Scientist: The target is a putative acetyltransferase from Saliniramus, and the binder is a 70-residue minibinder.
Target sequence: MADARNRYAWRPMAHADLPAVFTLSKQIHPAYPERPEIARERRALAPQWCRVLAAGAELHGYLLAHPWRRGAPPALDSLIGALPDDPDCLYIHDLAIAPQRRGKGDAAAILATLKREAFARYPVIALISTGPATGFWQRHGFATRPIAQPAVLASYDPQALYMEHPRP
Starting binder sequence: MTPEEERAARARKVRQDFGDAMFELNIQAILLEDAGLKSEESRRRYREILAKIKPLSAELDRRIAEVLAS

The two are predicted to dock like this:
């Protein structure tokens, strides 16, 4: 059996990965529950931007992202229906690493890849940070920005912030 | 605790309960889709599963709107 680091790599999220993604989401994000339809929709709409940290069928992380409009993030647990015709950012809906996998550079690795690919196409990467995650995103170059509908933040938690990382 | 924090906690509980209710249905739907829906029996089961999910999703949306309006 390969060592733990060589067993897991980021790859595109397949439809068949969705049950494991649902299971991980419940384990990692119990404070931010979403219907399983949300991840299913995001993957279907933007397969290029959805990834899993996997060894075969075993998942220890996932990324859900899609093209979007700056300042208009979706509320928690919301279907978006379609991608916009004229996106001006890549929106990170969720980035999750299982606790037993943390500290191994996996989040930094996928963010480096995402920055390279997204900034080739969009001037901005955007997200909503939960209160506990704000320091992590700040260390990775994100800063708080205004949003069109601040009430959306309440769907996450009272300390949630809309954040953007501009193209260097 | 603020009213905003109380609403968030109530909304979180509602989302957890409905997510749990729909979890297995969604897994079954995914497995049927991966198998290709080749037989009439598999298509019938798939339609039945979706028919159970749809009203749960609609009720979740209604319940969240009530919590946020409270």
């Amino acid at each position: 059996m390969a060592d733990a680091r060589n067993r897991y790599a980021w790859r595109p999220m397949a439809h068949a990965d969705l049950p494991a993604v649902f299971t991980l989401s419940k384990q990692i994000h119990p404070a931010y529950p979403e219907r399983p339809e949300i991840a299913r929709e995001r993957r279907a709409l933007a397969p290029q931007w959805c990834r899993v940290l996997a060894a075969g069928a075993e998942l220890h992380g996932y990324l859900l992202a899609h093209p979007w409009r700056r300042g208009a993030p979706p509320a928690l647990d919301s279907l978006i229906g379609a991608l916009p015709d004229d996106p001006d950012c890549l929106y990170i809906h969720d980035l999750a690493i299982a606790p037993q996998r943390r500290g191994k550079g996996d989040a930094a690795a996928i963010l480096a890849t995402l920055k390279r690919e997204a900034f080739a196409r969009y001037p901005v990467i955007a997200l909503i940070s939960t209160g506990p995650a704000t320091g992590f995103w700040q260390r990775h170059g994100f800063a708080t920005r205004p949003i069109a509908q601040p009430a959306v933040l309440a769907s996450y938690d009272p300390q949630a912030l809309y954040m953007e990382h501009p193209r260097p | 605790m603020t009213p905003e924090e109380e609403r968030a906690a109530r909304a979180r509980k509602v989302r957890q309960d409905f997510g749990d209710a729909m979890f297995e249905l969604n897994i079954q739907a995914i497995l049927l889709e991966d198998a290709g829906l080749k037989s009439e029996e598999s298509r019938r089961r798939y339609r039945e599963i979706l028919a159970k999910i749809k009203p749960l999703s609609a009720e979740l949306d209604r319940r969240i709107a009530e919590v946020l309006a409270s």
No measured affinities underlie anything said here about binding; the structures and the outcomes alike are computed predictions. The starting design is the first incumbent. What does trial 1, R15Y + F23W, do in the binder's first helix?

Colleague: Predicted binding is greatly reduced, so the starting design stays the incumbent. Its Arg15 packs against target Pro33, Leu76 and Asp77 and forms a salt bridge with Asp77, while its Phe23 packs on target Phe22, Thr23 and Lys26. The model settles on no reliable placement for the variant, so the new contacts can't be read. Tyrosine has no positive charge to offer Asp77, which may be part of the problem, but the two substitutions come together and neither can be blamed alone.

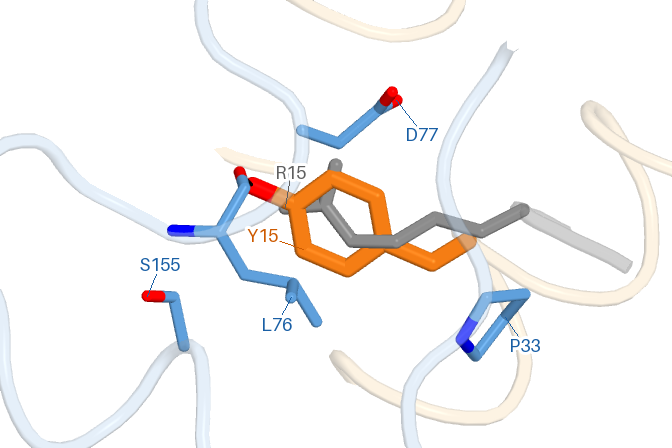
Close-up of R15Y, with the old side chain in gray, the new one in orange and target residues Pro33, Leu76, Asp77 and Ser155 in blue. Only one of the repeated predictions is pictured each time, with dashes for its possible hydrogen bonds; the text counts only contacts that most of the models share.

Scientist: Trial 2 moves to the second helix with a single substitution, S57H. How does it fare?

Colleague: Predicted affinity falls sharply, and the incumbent is kept. Ser57 hydrogen-bonds to target Glu37 in the incumbent. With histidine there, the predicted complex is too uncertain to show what replaces that bond. Histidine is much bulkier than serine, so a lack of room is a plausible reason, though only an inference.

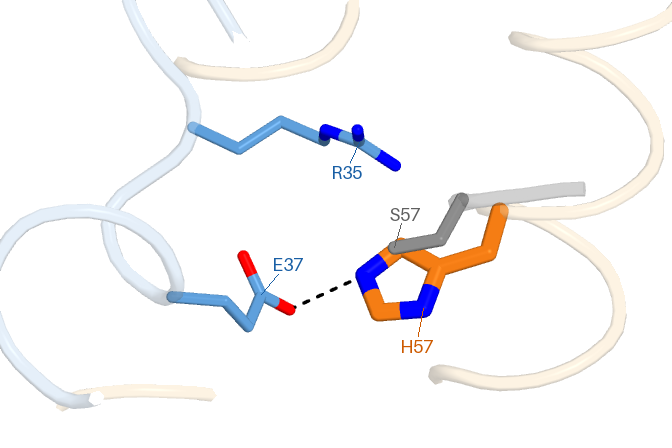
Close-up of S57H with target residues Arg35 and Glu37.

Scientist: Trial 3 returns to helix 1 with R15H + D20T. What happens to the two charged positions?

Colleague: The pair is predicted to diminish binding by a large margin, so nothing is carried forward. Arg15 has its salt bridge with target Asp77, and Asp20 has one with target Lys26. Threonine is neutral and cannot keep the second, and histidine is a less dependable positive charge than arginine. Loss of charge pairing is therefore a reasonable suspicion, but the variant has no trustworthy pose, and the trial doesn't separate the two changes.

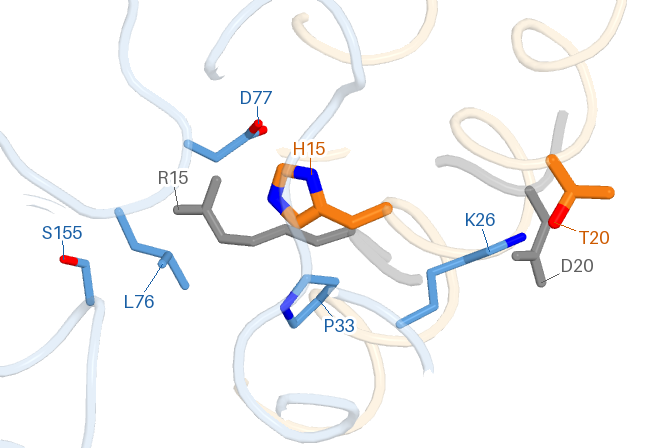
Close-up of R15H + D20T with target residues Lys26, Pro33, Leu76, Asp77 and Ser155.

Scientist: In trial 4 the substitution is L60Y, on helix 2. Does an aromatic ring with a hydroxyl suit that spot?

Colleague: Computed binding goes down, plainly though not drastically, and leucine stays. Leu60 packs on target Arg35. Tyr60 keeps that contact and adds packing and a hydrogen bond to target Asp77. On contacts alone it looks richer, so they don't explain the loss.

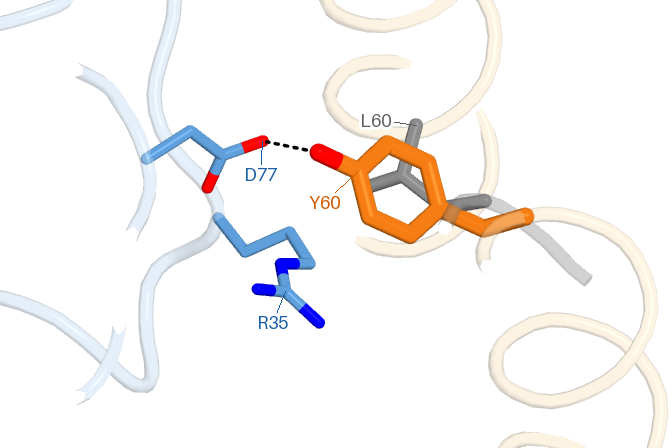
Close-up of L60Y with target residues Arg35 and Asp77.

Scientist: Trial 5 places an arginine on each helix: E4R + D61R. What is the result?

Colleague: Predicted binding is far weaker, and the incumbent holds. Glu4, near the start of helix 1, has only a marginal contact with target Ala154. Asp61, on helix 2, makes a salt bridge with target Arg35. D61R would set a positive charge where a negative one had paired with an arginine, a likely source of trouble. Still, E4R is present too, and neither new side chain is placed with confidence.

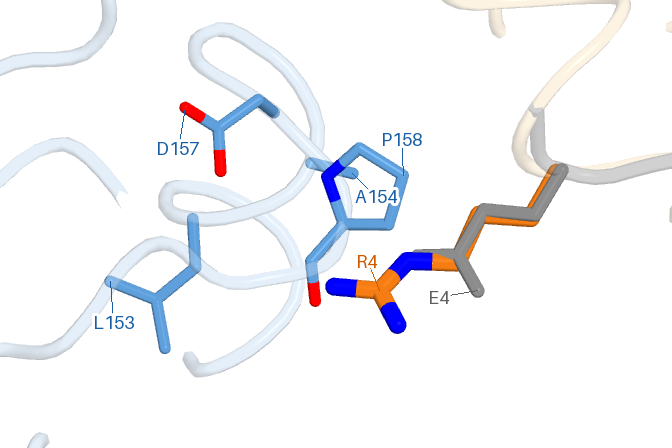
Close-up of E4R, the variant laid onto the earlier design's pose, with target residues Leu153, Ala154, Asp157 and Pro158.

Scientist: Trial 6 is R12Q + D20E, both in helix 1. One removes a charge, the other only lengthens an acid. What follows?

Colleague: The combination is predicted to diminish binding, by a clear but not extreme amount, and it is dropped. Arg12 packs on target Ala31 and Pro33; Gln12 keeps only Pro33. Glu20 has no lasting contact, so Asp20's salt bridge with target Lys26 is gone, and binder Asp34 also loses its hydrogen bond to target His15. The extra length of glutamate may not suit the Lys26 pairing, even with the charge unchanged. How the loss divides between the two substitutions is unknown.

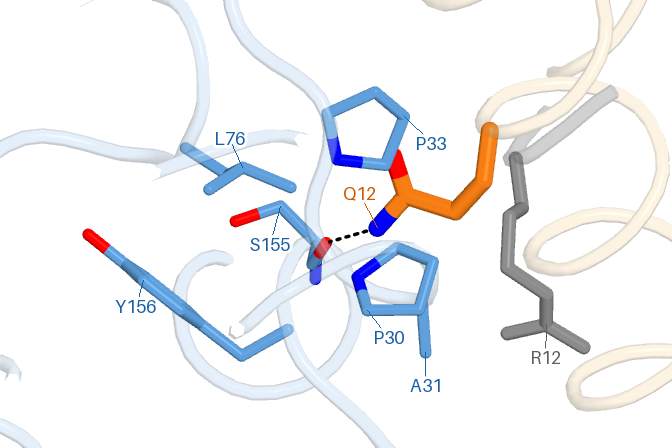
Close-up of R12Q with target residues Pro30, Ala31, Pro33, Leu76, Ser155 and Tyr156.

Scientist: Trial 7 keeps the D20E change but pairs it with tryptophan: R12W + D20E, again on the incumbent. How does that compare?

Colleague: Predicted affinity drops heavily, more than in trial 6, and the incumbent survives. Since both trials share D20E, the comparison suggests that tryptophan suits position 12 even less than glutamine does. Its size and lack of charge may both count against it beside target Ala31 and Pro33. No dependable pose emerges to show where the ring goes.

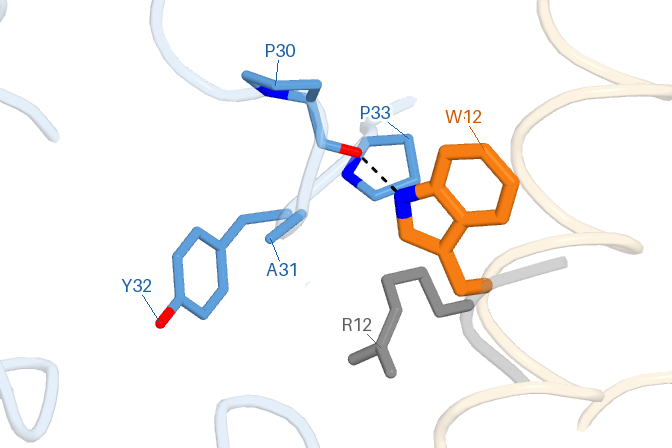
Close-up of R12W with target residues Pro30, Ala31, Tyr32 and Pro33.

Scientist: Trial 8 revisits position 57 on helix 2 with S57D. Does a small acid do any better than histidine?

Colleague: No, computed binding again goes down steeply, and serine remains. Ser57's partner is target Glu37, itself acidic, so an aspartate would bring two negative charges together. That repulsion is a sensible inference, although the variant's interface isn't resolved well enough to confirm it.

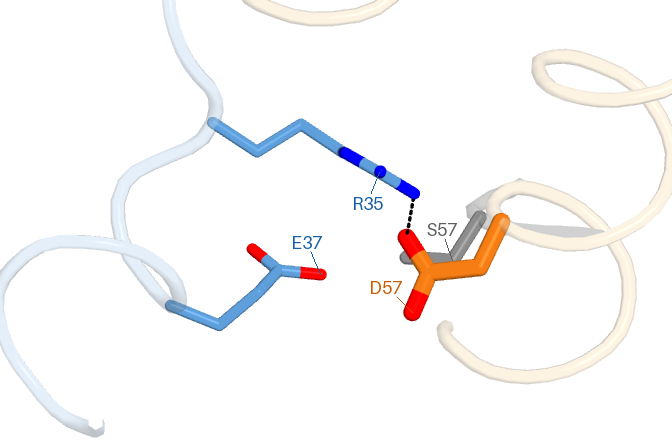
Close-up of S57D with target residues Arg35 and Glu37.

Scientist: Trial 9 is R12K + E33I, with both positions in helix 1. The lysine at least preserves the charge. Is that enough?

Colleague: Not for the pair: predicted binding is severely reduced, and the incumbent stands. Arg12 packs on target Ala31 and Pro33, while Glu33 packs on target His15 and hydrogen-bonds to it. An isoleucine side chain cannot make that hydrogen bond, which may matter, but R12K could contribute as well. The variant's own contacts are not reliably modelled.

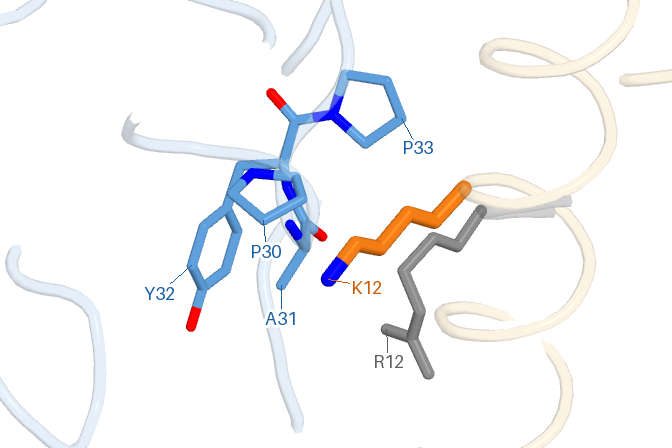
Close-up of R12K, the variant laid onto the earlier design's pose, with target residues Pro30, Ala31, Tyr32 and Pro33.

Scientist: Trial 10 is a small trim in helix 1: I30V. What does one carbon less do?

Colleague: It is predicted to boost binding strongly, and the I30V design becomes the incumbent. Ile30 packs on target His15, Leu18, Pro19, Phe22 and Arg40, and Val30 touches the same five. Elsewhere, binder Ile53 gains packing on target Glu37. The slimmer side chain may simply fit this crowded patch better, but such similar contacts do not account for so large a gain.

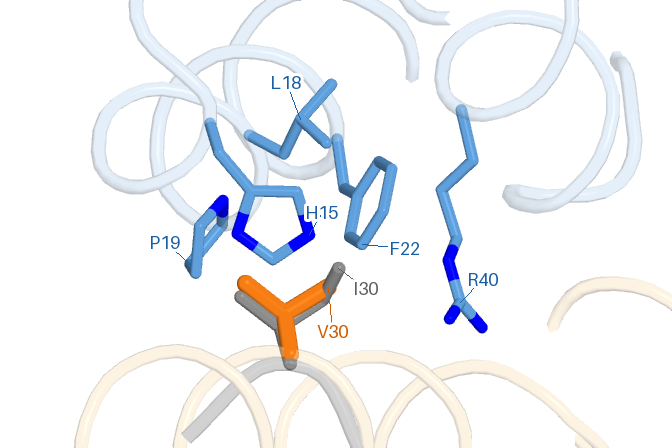
Close-up of I30V with target residues His15, Leu18, Pro19, Phe22 and Arg40.

Scientist: On that new incumbent, trial 11 tests E4D + N26Y in helix 1. What changes?

Colleague: Predicted binding is reduced, so Glu4 and Asn26 stay. Position 4 has no stable target contact before or after. Asn26 packs on target Phe22 and Pro36 and hydrogen-bonds to Glu37 and Arg40; Tyr26 packs on Pro36 and Glu37 and bonds only to Glu37. Around it, Ile27 loses Phe22, Val30 loses Arg40 and Ile53 loses Glu37. The bulky ring may disturb its neighbours, though E4D is not excluded as a contributor.

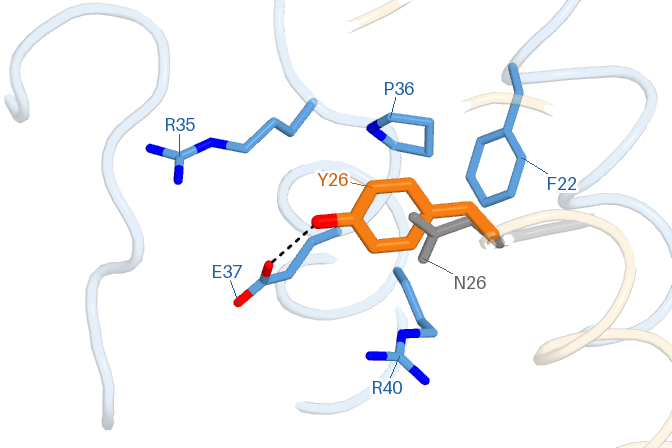
Close-up of N26Y with target residues Phe22, Arg35, Pro36, Glu37 and Arg40.

Scientist: Trial 12 makes the same isoleucine-to-valine trim on helix 2: I53V. Does it behave like I30V?

Colleague: Quite the opposite: predicted affinity falls a long way, and Ile53 is retained. Ile53 packs on target Glu37, and the shorter valine may not reach as well. Yet that is one modest contact, too little to explain the size of the drop, and the variant has no pose solid enough to add more.

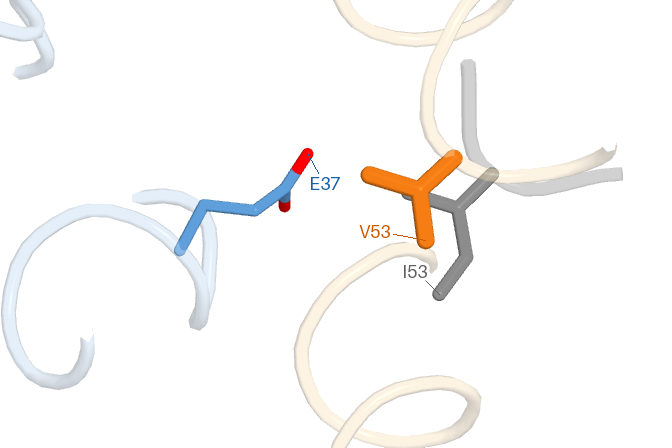
Close-up of I53V, the variant laid onto the earlier design's pose, with target residue Glu37.

Scientist: Trial 13 is E5M, near the start of helix 1. What does swapping an acid for a hydrophobic side chain do there?

Colleague: Predicted binding is essentially unchanged, so the incumbent keeps Glu5. Glu5 packs on target Pro158, and Met5 holds no steady contact. Losing that touch costs nothing noticeable, which suggests it contributes little.

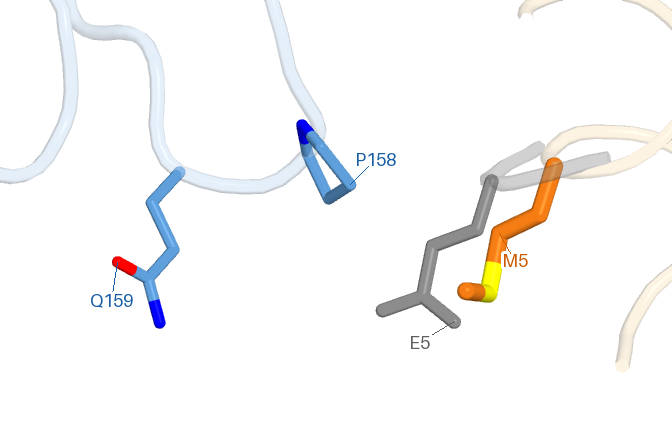
Close-up of E5M with target residues Pro158 and Gln159.

Scientist: Trial 14 combines A8L + D34G, one substitution toward each end of helix 1. What is the outcome?

Colleague: Predicted binding is improved, clearly if not dramatically, and the incumbent now carries both changes alongside Val30. Ala8 only grazes target Ala154, whereas Leu8 packs on Ser155, Asp157 and Pro158. Asp34 gives up its hydrogen bond to target His15 and its packing on Ala16, leaving Gly34 with a slight brush against His15. Meanwhile the backbone of Val30 gains a hydrogen bond to His15. The larger hydrophobic surface of Leu8 is a plausible benefit, but the pair is not split.

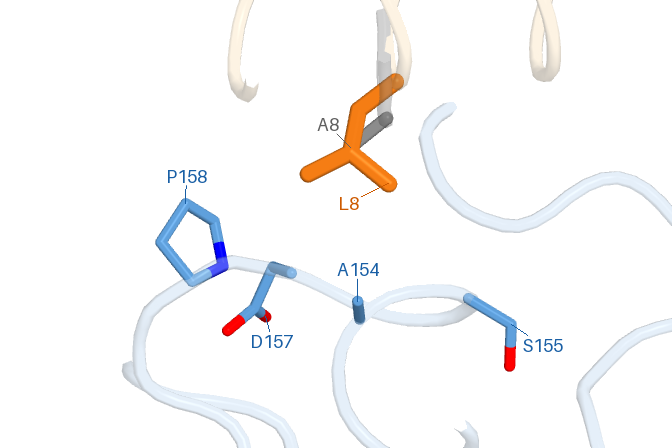
Close-up of A8L with target residues Ala154, Ser155, Asp157 and Pro158.

Scientist: Trial 15 works from that incumbent with G34S + L60Q, one on each helix. Do the added polar groups pay off?

Colleague: They do not: computed binding goes down markedly, and both substitutions are rejected. Ser34 hydrogen-bonds to target His15, and Gln60 keeps Arg35 while adding a hydrogen bond to Asp77. Against that, Leu8 loses Ser155, Asn26 loses Phe22, and Val30's backbone loses its bond to His15. Those losses may outweigh the new bonds, but which substitution causes them is unclear.

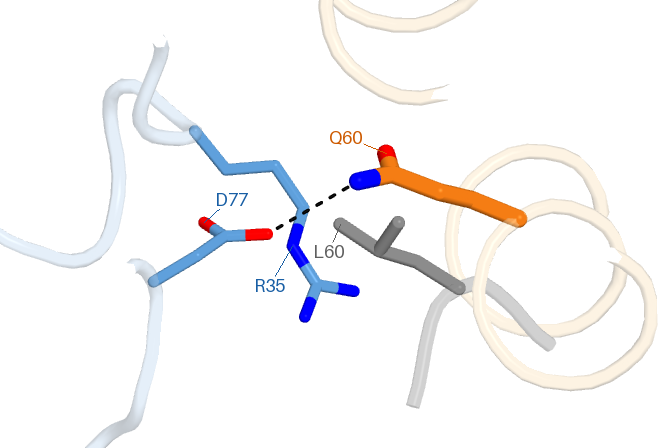
Close-up of L60Q with target residues Arg35 and Asp77.

Scientist: Trial 16 is N26Y on its own. What does it show without E4D?

Colleague: Predicted affinity falls here too, by a plain margin, and Asn26 stays. In this incumbent Asn26 packs on target Phe22, Pro36 and Arg40 and hydrogen-bonds to Arg40. Tyr26 shifts to packing on Pro36 and Glu37, with a hydrogen bond to Glu37. Val30 again loses Arg40, and Ile53 loses Glu37. So tyrosine is unfavorable by itself, probably because its bulk displaces useful contacts, and it likely explains much of trial 11.

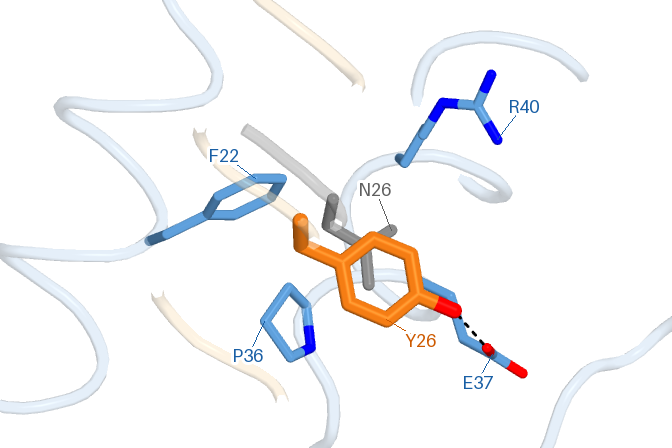
Close-up of N26Y with target residues Phe22, Pro36, Glu37 and Arg40.

Scientist: Which design is the overall best, then?

Colleague: The incumbent from trial 14, which is the start plus A8L, I30V and D34G. Its predicted binding is far better than the starting design's.
Final binder sequence: MTPEEERLARARKVRQDFGDAMFELNIQAVLLEGAGLKSEESRRRYREILAKIKPLSAELDRRIAEVLAS

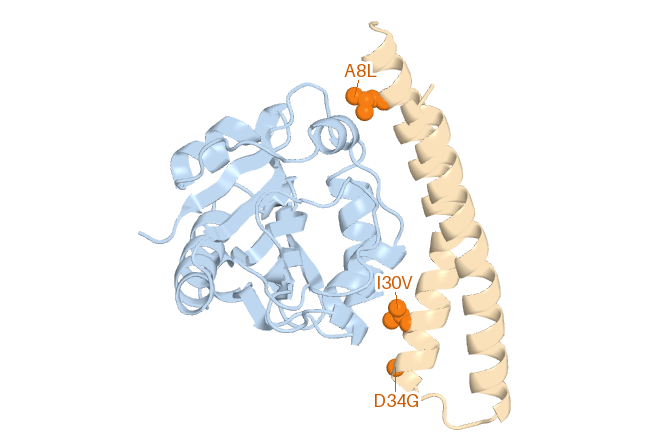
The whole final complex, with the target in pale blue, the binder in pale orange and the side chains that differ from the start as orange spheres.

Scientist: What does this target want from a binder?

Colleague: The predictions favor a first helix that carries most of the interface. At its centre, Phe23, Ile27 and Val30 give a hydrophobic face to target Pro19 and Phe22. Valine is favored over isoleucine at 30, and leucine at 8 looks helpful near Pro158, though it was tested only with D34G.

Around that core, charges should match. Arg15 faces target Asp77, Asp20 faces Lys26, Asp61 faces Arg35, and Glu33 pairs with His15 and Arg40. Every trial that alters one of these is predicted to be worse, but always with a second substitution, so keeping them is prudent rather than proven. The same caution covers Arg12, where glutamine, tryptophan and lysine all appear in losing pairs.

The clearest single-substitution lessons are to keep Asn26 rather than tyrosine, Ser57 rather than histidine or aspartate, Ile53 rather than valine, and Leu60 rather than tyrosine. Position 5 seems tolerant, at least of methionine.

What to avoid is bulk at 26, bulk or negative charge at 57, and trusting an extra hydrogen bond for its own sake: L60Y gains one and is still predicted to bind less well.